# Fitting a minibinder to a 4Fe-4S domain-containing protein

The surface this binder covers is a patch of helices and loops on a 4Fe-4S domain-containing protein. It combines exposed aromatic rings, a methionine and smaller nonpolar side chains with a scattering of polar and charged groups.

Target sequence: MEIKEVLPCIADPKKLRVIGRVDGNFPAVMPYLARLIPNASYNEKRGWISFKKGQRIITIHEDGFVAMTQIKDEDEAKSILGEIEQKAQEAWEKRNKIDLSKPLEKTVVSPFDVYNYLPKTNCKRCGEQTCMAFAVKLLNGEVDIKACKPLFEDKKYEGLRETLIGMLVAAGYDLEL

Starting binder: QRREIYREQFISFLKDDFGDDYKKALEKFNNADYDAFVAIFEEYGFDKEKDKEALEYLWEYFKKYVRNQ

Folding the sequences together gives this model.
Amino acid sequence: MEIKEVLPCIADPKKLRVIGRVDGNFPAVMPYLARLIPNASYNEKRGWISFKKGQRIITIHEDGFVAMTQIKDEDEAKSILGEIEQKAQEAWEKRNKIDLSKPLEKTVVSPFDVYNYLPKTNCKRCGEQTCMAFAVKLLNGEVDIKACKPLFEDKKYEGLRETLIGMLVAAGYDLEL
Amino acid sequence: QRREIYREQFISFLKDDFGDDYKKALEKFNNADYDAFVAIFEEYGFDKEKDKEALEYLWEYFKKYVRNQ
């Protein structure tokens, strides 16, 4: 495993966002690894596994890159990467015994998680009837985050915008900003 | 314990979208089937066809964490 990038967290600048890389049989290991990690979400179409560990969102990409949030230091990041690499090796070795018919959630982020960081004005400027409808479609990839015009135009929503972007990126979304 | 957090999240959302009517709406939801649940939301800006996925999510969430509290 290898640490690639270390940045301050947007929501808590005393914590780190870390991007690392783990070795393994990627992308083929992904469906097996997703079922070996407790309470993991697996988005096969987008190619990621996401799970929460306390305040941390950890996202494993199909190319072996791992994105992490709320990390204390590089030693903690290395520990988490090592655990993921071990689980990936175990998942591949035991793949014949892992039941792929078990359904998994597609994302660790819920519509209410998104809604909490929207303006909640139901202004319809995004083309949706309500902010909740926008939240659902955003997670499904049916709308662009920038379609919520107030979130990007009004400085009073700057904190909400940055938190929402950080949460979605940590969950594996590739936002067009 | 976690159920109370999820219930409060739904109620907060109702306050945002229903305003002062949120308590009356919540009472109506407890006796509603899905069609009645949707009809109440349509009075407050939801569209049955365009917002189908959002309404189905809210219905399942309501049944799981909110109903009969």

The 69-residue binder meets the target through helix 1, helix 4 and a loop. Residues numbered above 100 belong to the target, and all others named here belong to the binder. Every structure and outcome is a model prediction, so experiments might tell a different story.

At the start, F13 and L58 lie against F112 and M132, with Q9, F10, Y57 and Y61 also touching F112. D16 and D17 hydrogen-bond to Y115, while F46 and D51 sit by T130 and Q129, respectively. Each trial is compared with the reference, the best design so far.

## Trial 1: K50N+Y57V+Y61W

This variant is predicted to bind far worse. No reliable pose emerges, so only the old contacts offer clues. Loop residue K50 hardly reaches the target, but both tyrosines of helix 4 touch F112. Shrinking one and enlarging the other may spoil that fit.

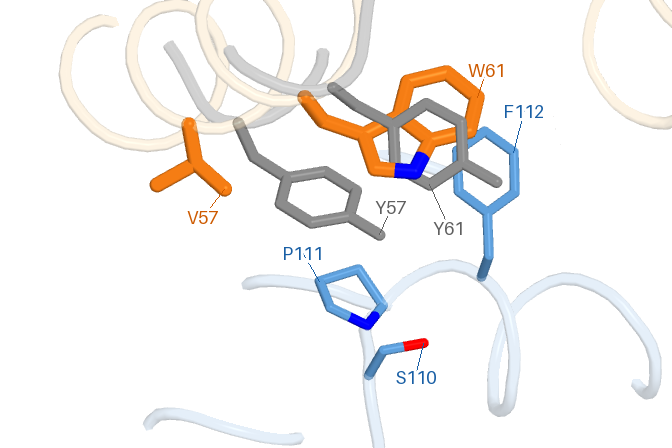
Y57V and Y61W overlaid on the earlier pose near S110, P111 and F112, with old side chains gray, new ones orange and target residues blue. The close-ups each come from a single predicted structure, whose polar contacts are dashed; the text counts only contacts that most of the models share.

## Trial 2: D17E

D17E is predicted to improve binding and becomes the reference. Glutamate at this helix 1 position keeps the hydrogen bonds to Y115 and N122, and now also packs against Y115. Next door, D16 trades its Y115 hydrogen bond for a salt bridge with K120, while the backbone of loop residue G45 bonds to Q129. The extra methylene probably lets the same acidic group sit more comfortably.

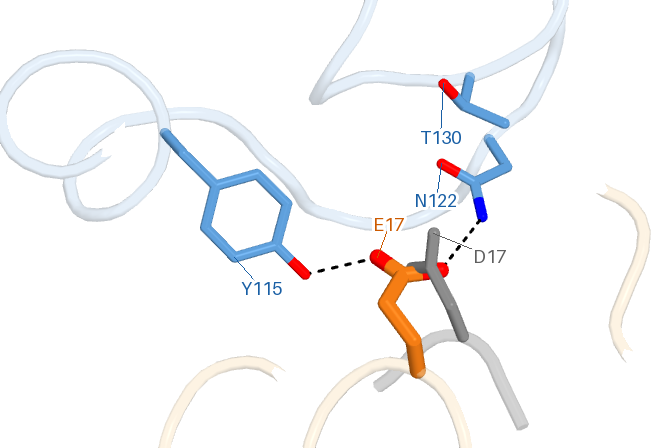
D17E with Y115, N122 and T130.

## Trial 3: E53A+A54V

The predicted effect of this helix 4 pair is strongly negative. Alanine removes the acid near E142, and valine adds V136 to position 54's contacts with M132 and A133. Both sound helpful, yet the loop loses hydrogen bonds to Q129 and T130. The branched valine may crowd the interface, although neither substitution is tested alone.

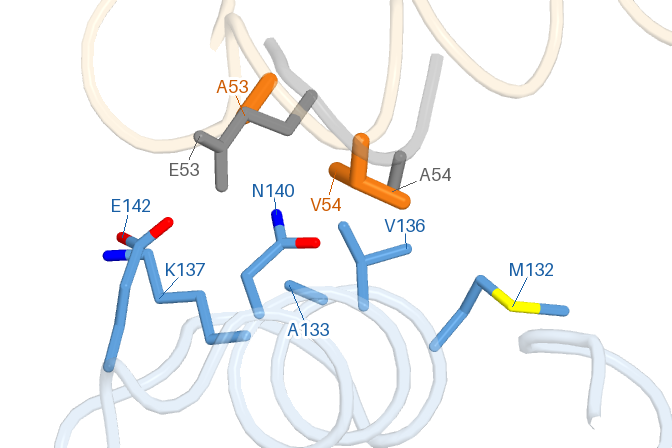
E53A and A54V with M132, A133, V136, K137, N140 and E142.

## Trial 4: D51E

With D51E, the binder is predicted to bind more weakly. Aspartate rests on Q129 and T130 and hydrogen-bonds to the latter. Glutamate keeps all this and reaches A133 and the T130 backbone, but G45 and D47 lose hold of Q129. A longer side chain seems to gain local contacts at the expense of the surrounding loop.

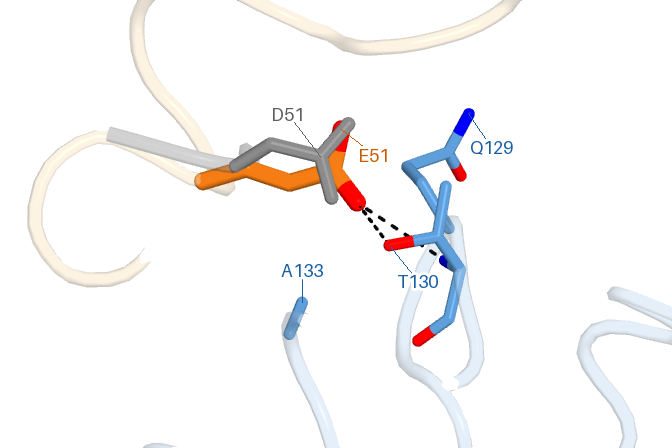
D51E with Q129, T130 and A133.

## Trial 5: F13I+E17L+E53I

Together these are predicted to destabilize the complex severely, leaving its geometry uncertain. Isoleucine removes the ring that spans F112, Y115 and M132, and leucine cannot make E17's hydrogen bonds. Either loss could outweigh any relief from removing E53's charge near E142.

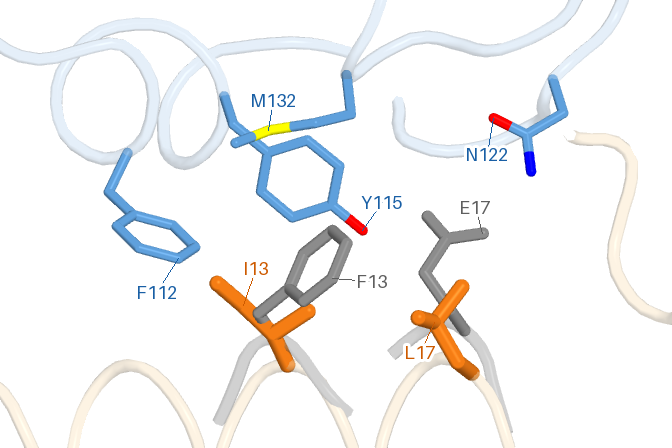
F13I and E17L superimposed on the earlier pose, with F112, Y115, N122 and M132.

## Trial 6: Q9R+F13R+F46L

This combination is predicted to bind much more weakly, and it cannot be placed with confidence. Q9 on helix 1 previously touches F112, and F46 in the loop rests on T130. The most suspicious change is F13R, which puts a charge into a largely nonpolar spot, but its share is unknown.

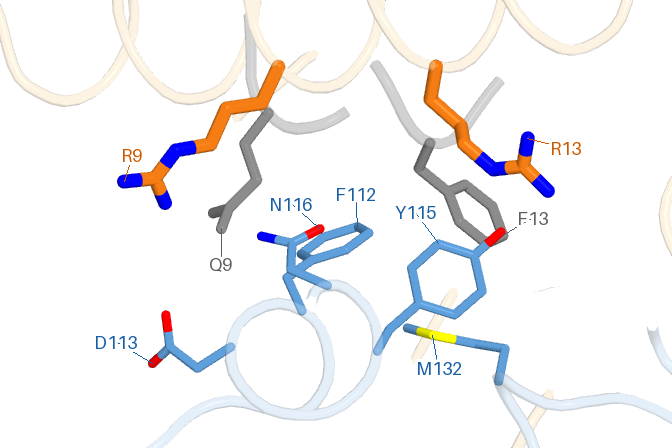
Q9R and F13R set on the earlier pose, with F112, D113, Y115, N116 and M132.

## Trial 7: E17L+E53M+Y57L

These substitutions are predicted to impair binding greatly. There is no dependable pose to inspect. Position 17 again loses its polar group, position 53 its charge, and position 57 the ring lying on P111, F112 and M132. Making an interface greasier need not make it fit.

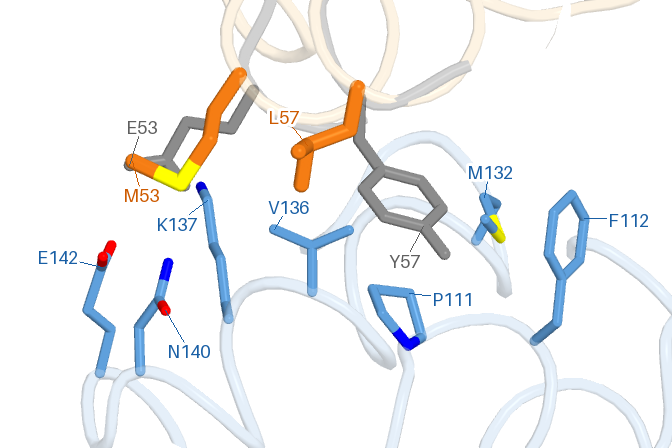
E53M and Y57L mapped onto the earlier pose, with P111, F112, M132, V136, K137, N140 and E142.

## Trial 8: Q9M+D51I+Y57W

The resulting design is predicted to bind worse. Methionine and tryptophan keep their predecessors' partners, whereas isoleucine touches Q129 and A133 but gives up the hydrogen bond to T130. The D16 salt bridge and E17's packing on Y115 also disappear. D51I is a plausible cause, though the three effects cannot be separated.

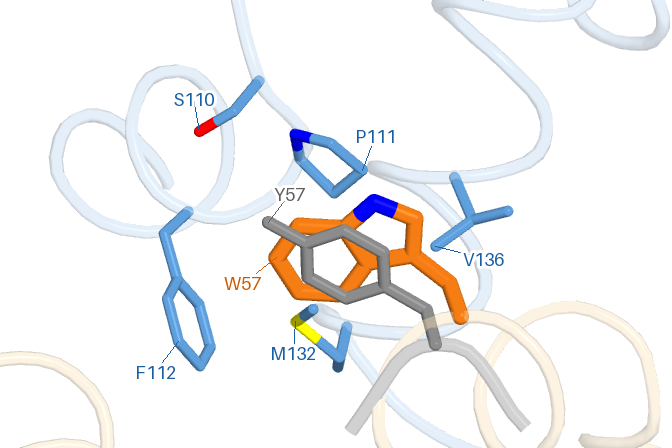
Y57W with S110, P111, F112, M132 and V136.

## Trial 9: F10L+F46I

Here the predicted effect is sharply negative. Position 10 only grazes F112 before and after, while isoleucine at 46 nearly loses the contact with T130. D16 also parts from K120. The phenylalanines may support the binder's own shape, since their modest target contacts hardly explain so large a drop.

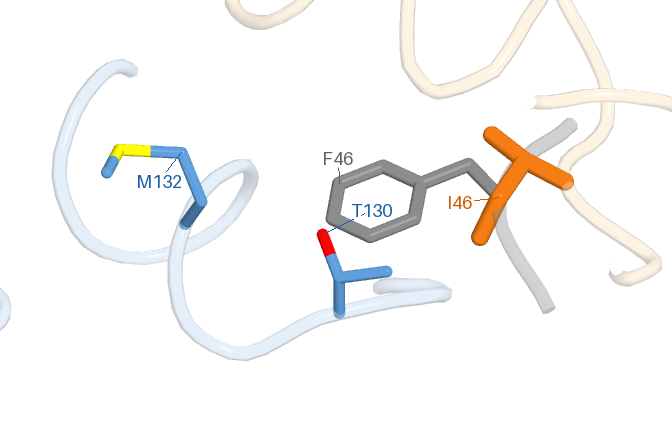
F46I with T130 and M132.

## Trial 10: F13I+Y61Q

This pair is predicted to bind far more weakly. Both new residues keep the old partners: F112, Y115 and M132 for position 13, and F112 for position 61. However, D16 lets go of K120, and E17 no longer packs on Y115. Smaller side chains can apparently touch the same residues without replacing the broad faces of aromatic rings.

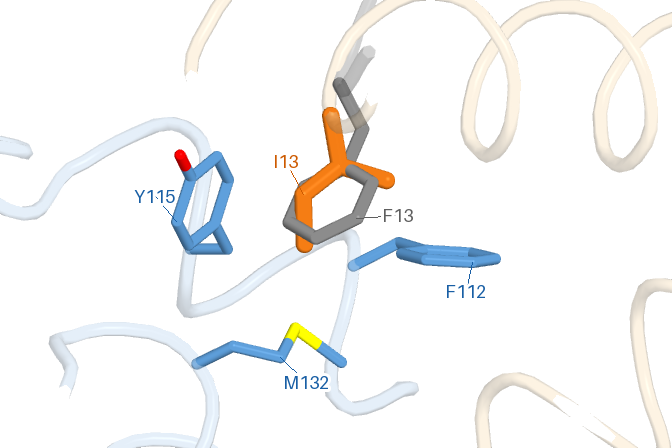
F13I with F112, Y115 and M132.

## Trial 11: Q9M+E17N

Predicted binding is essentially unchanged, and the reference stays. Methionine touches F112 as glutamine does. Asparagine preserves the hydrogen bonds to Y115 and N122 without the packing, and D16 swaps its salt bridge for a bond to Y115. At least alongside Q9M, position 17 does not seem to need a negative charge.

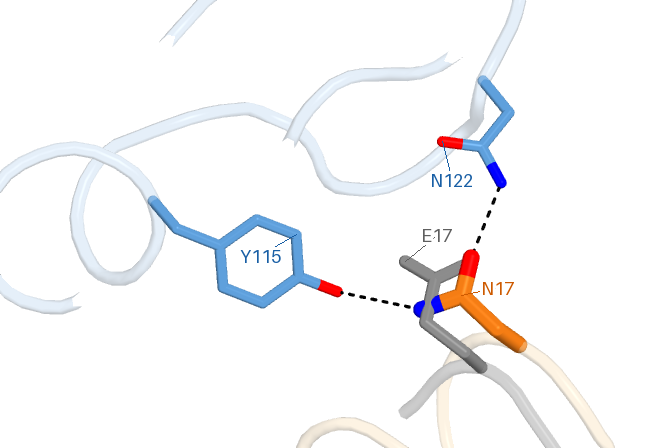
E17N with Y115 and N122.

## Trial 12: Q9S+F13Y+Y57E

The trio is predicted to impair binding severely, with no trustworthy pose. All three original residues touch F112. Serine shortens one, tyrosine adds a hydroxyl to another, and glutamate replaces the third with a charge. This nonpolar patch probably offers little compensation for burying polar groups.

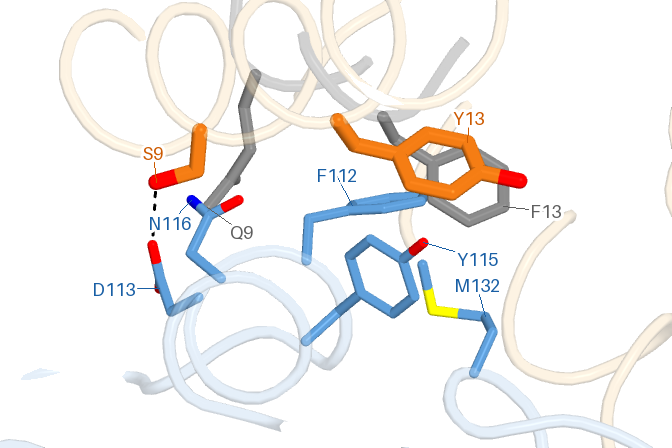
Q9S and F13Y with F112, D113, Y115, N116 and M132.

## Trial 13: E17K+K50R

These two are predicted to destabilize the complex markedly, and the binder's placement is unresolved. K50R keeps a positive charge at a position touching Q129. E17K is more drastic: lysine cannot accept hydrogen bonds from Y115 or N122, and it may be repelled by K120.

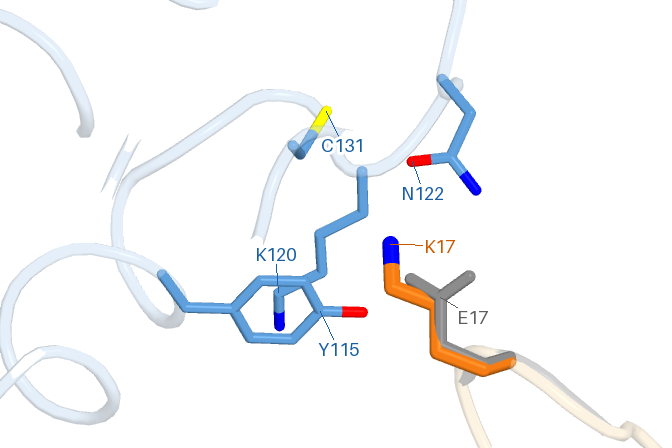
E17K overlaid on the earlier pose, with Y115, K120, N122 and C131.

## Trial 14: D51G

Glycine at 51 is predicted to bind worse. The packing on Q129 and T130 and the side-chain hydrogen bond vanish, leaving a faint touch on A133. G45's bond to Q129 and D16's salt bridge go too, and new hydrogen bonds from Q9 and E53 do not appear to compensate. With D51E, this suggests that aspartate has both a suitable length and suitable chemistry.

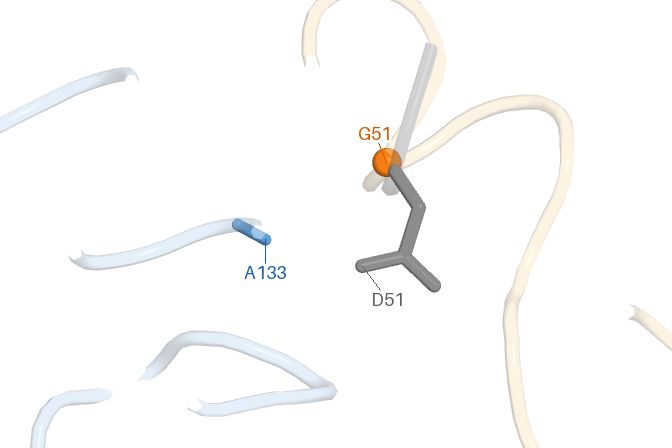
D51G beside A133, with the old binder laid onto the new pose.

## Trial 15: Q1N+Q9E+K52R

This variant is predicted to bind more tightly and takes over as the reference. The contacts do not explain why. Position 1 at the terminus and position 52 in helix 4 have no lasting target contact, and E9 exchanges packing on F112 for a seemingly unfavorable place near D113.

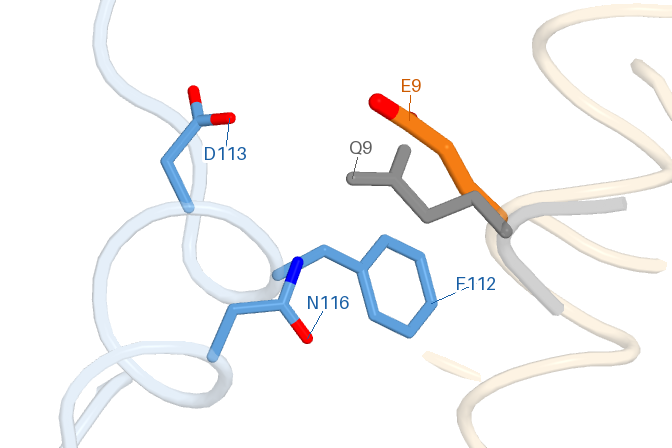
Q9E with F112, D113 and N116.

## Trial 16: E9T+E17K+F46Y

The predicted effect is heavily negative, and no convincing pose is found. Threonine removes the acid near D113, tyrosine adds a hydroxyl to the ring by T130, and lysine again displaces E17's hydrogen-bonding group. The shared result with trial 13 casts suspicion on E17K without isolating it.

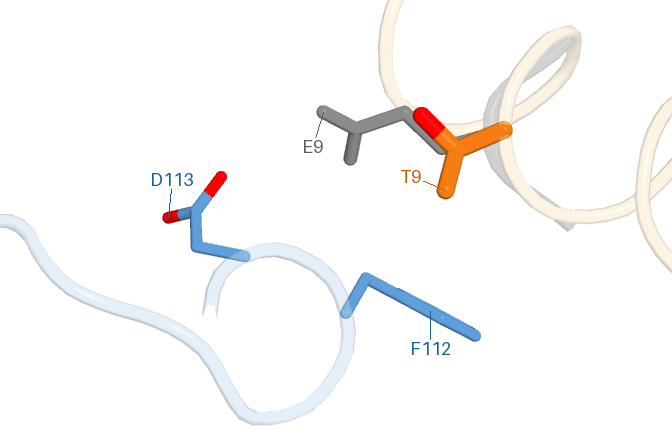
E9T placed on the earlier pose, with F112 and D113.

## Trial 17: N30Q+Y57W

This pair is predicted to stabilize the complex and is carried forward. Position 30 in helix 2 makes no steady target contact. Tryptophan covers M132 as well as P111 and F112, where this reference's tyrosine reaches only the last two, and E9 and F10 now settle against F112. The larger ring is the likelier contributor, though it is never tested alone. Its presence in trial 8 shows how much accompanying substitutions can matter.

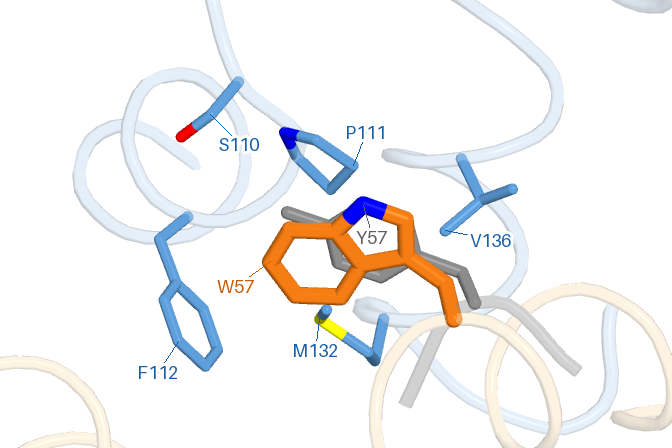
Y57W with S110, P111, F112, M132 and V136.

## The final design

The best design carries Q1N+Q9E+D17E+N30Q+K52R+Y57W. It is predicted to bind far better than the start, with a confidently modelled interface.

Final sequence: NRREIYREEFISFLKDEFGDDYKKALEKFQNADYDAFVAIFEEYGFDKEKDREALEWLWEYFKKYVRNQ

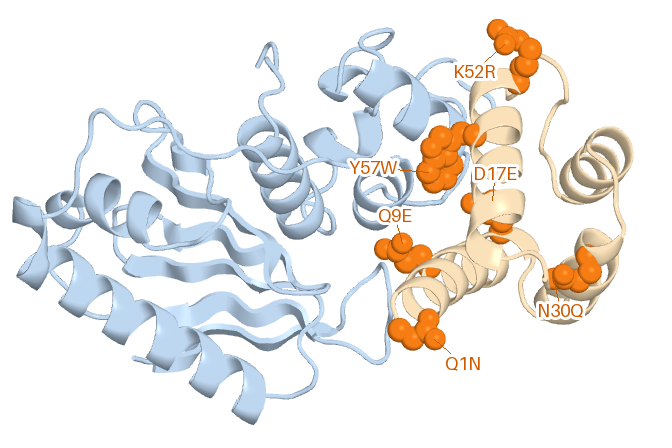
The final complex, with the target pale blue, the binder pale orange and side chains that differ from the start as orange spheres.

## What this target wants

The predictions favor broad nonpolar coverage of P111, F112, Y115 and M132. Phenylalanine at 13, tryptophan at 57, leucine at 58 and tyrosine at 61 supply it, with F10 and F46 alongside and a small alanine at 54.

Around that patch, they favor well-sized polar side chains: glutamate at 17 for Y115 and N122, aspartate at 16 for K120, and aspartate at 51 for T130, in a loop that stays close to Q129.

They argue against lengthening or removing the side chain at 51. Less certainly, because the substitutions come in groups, they disfavor leucine or lysine at 17 and replacing the interface rings with smaller or charged residues. Nearby like charges at 9 and 53 appear tolerable, and no variant that removes either is predicted to bind better.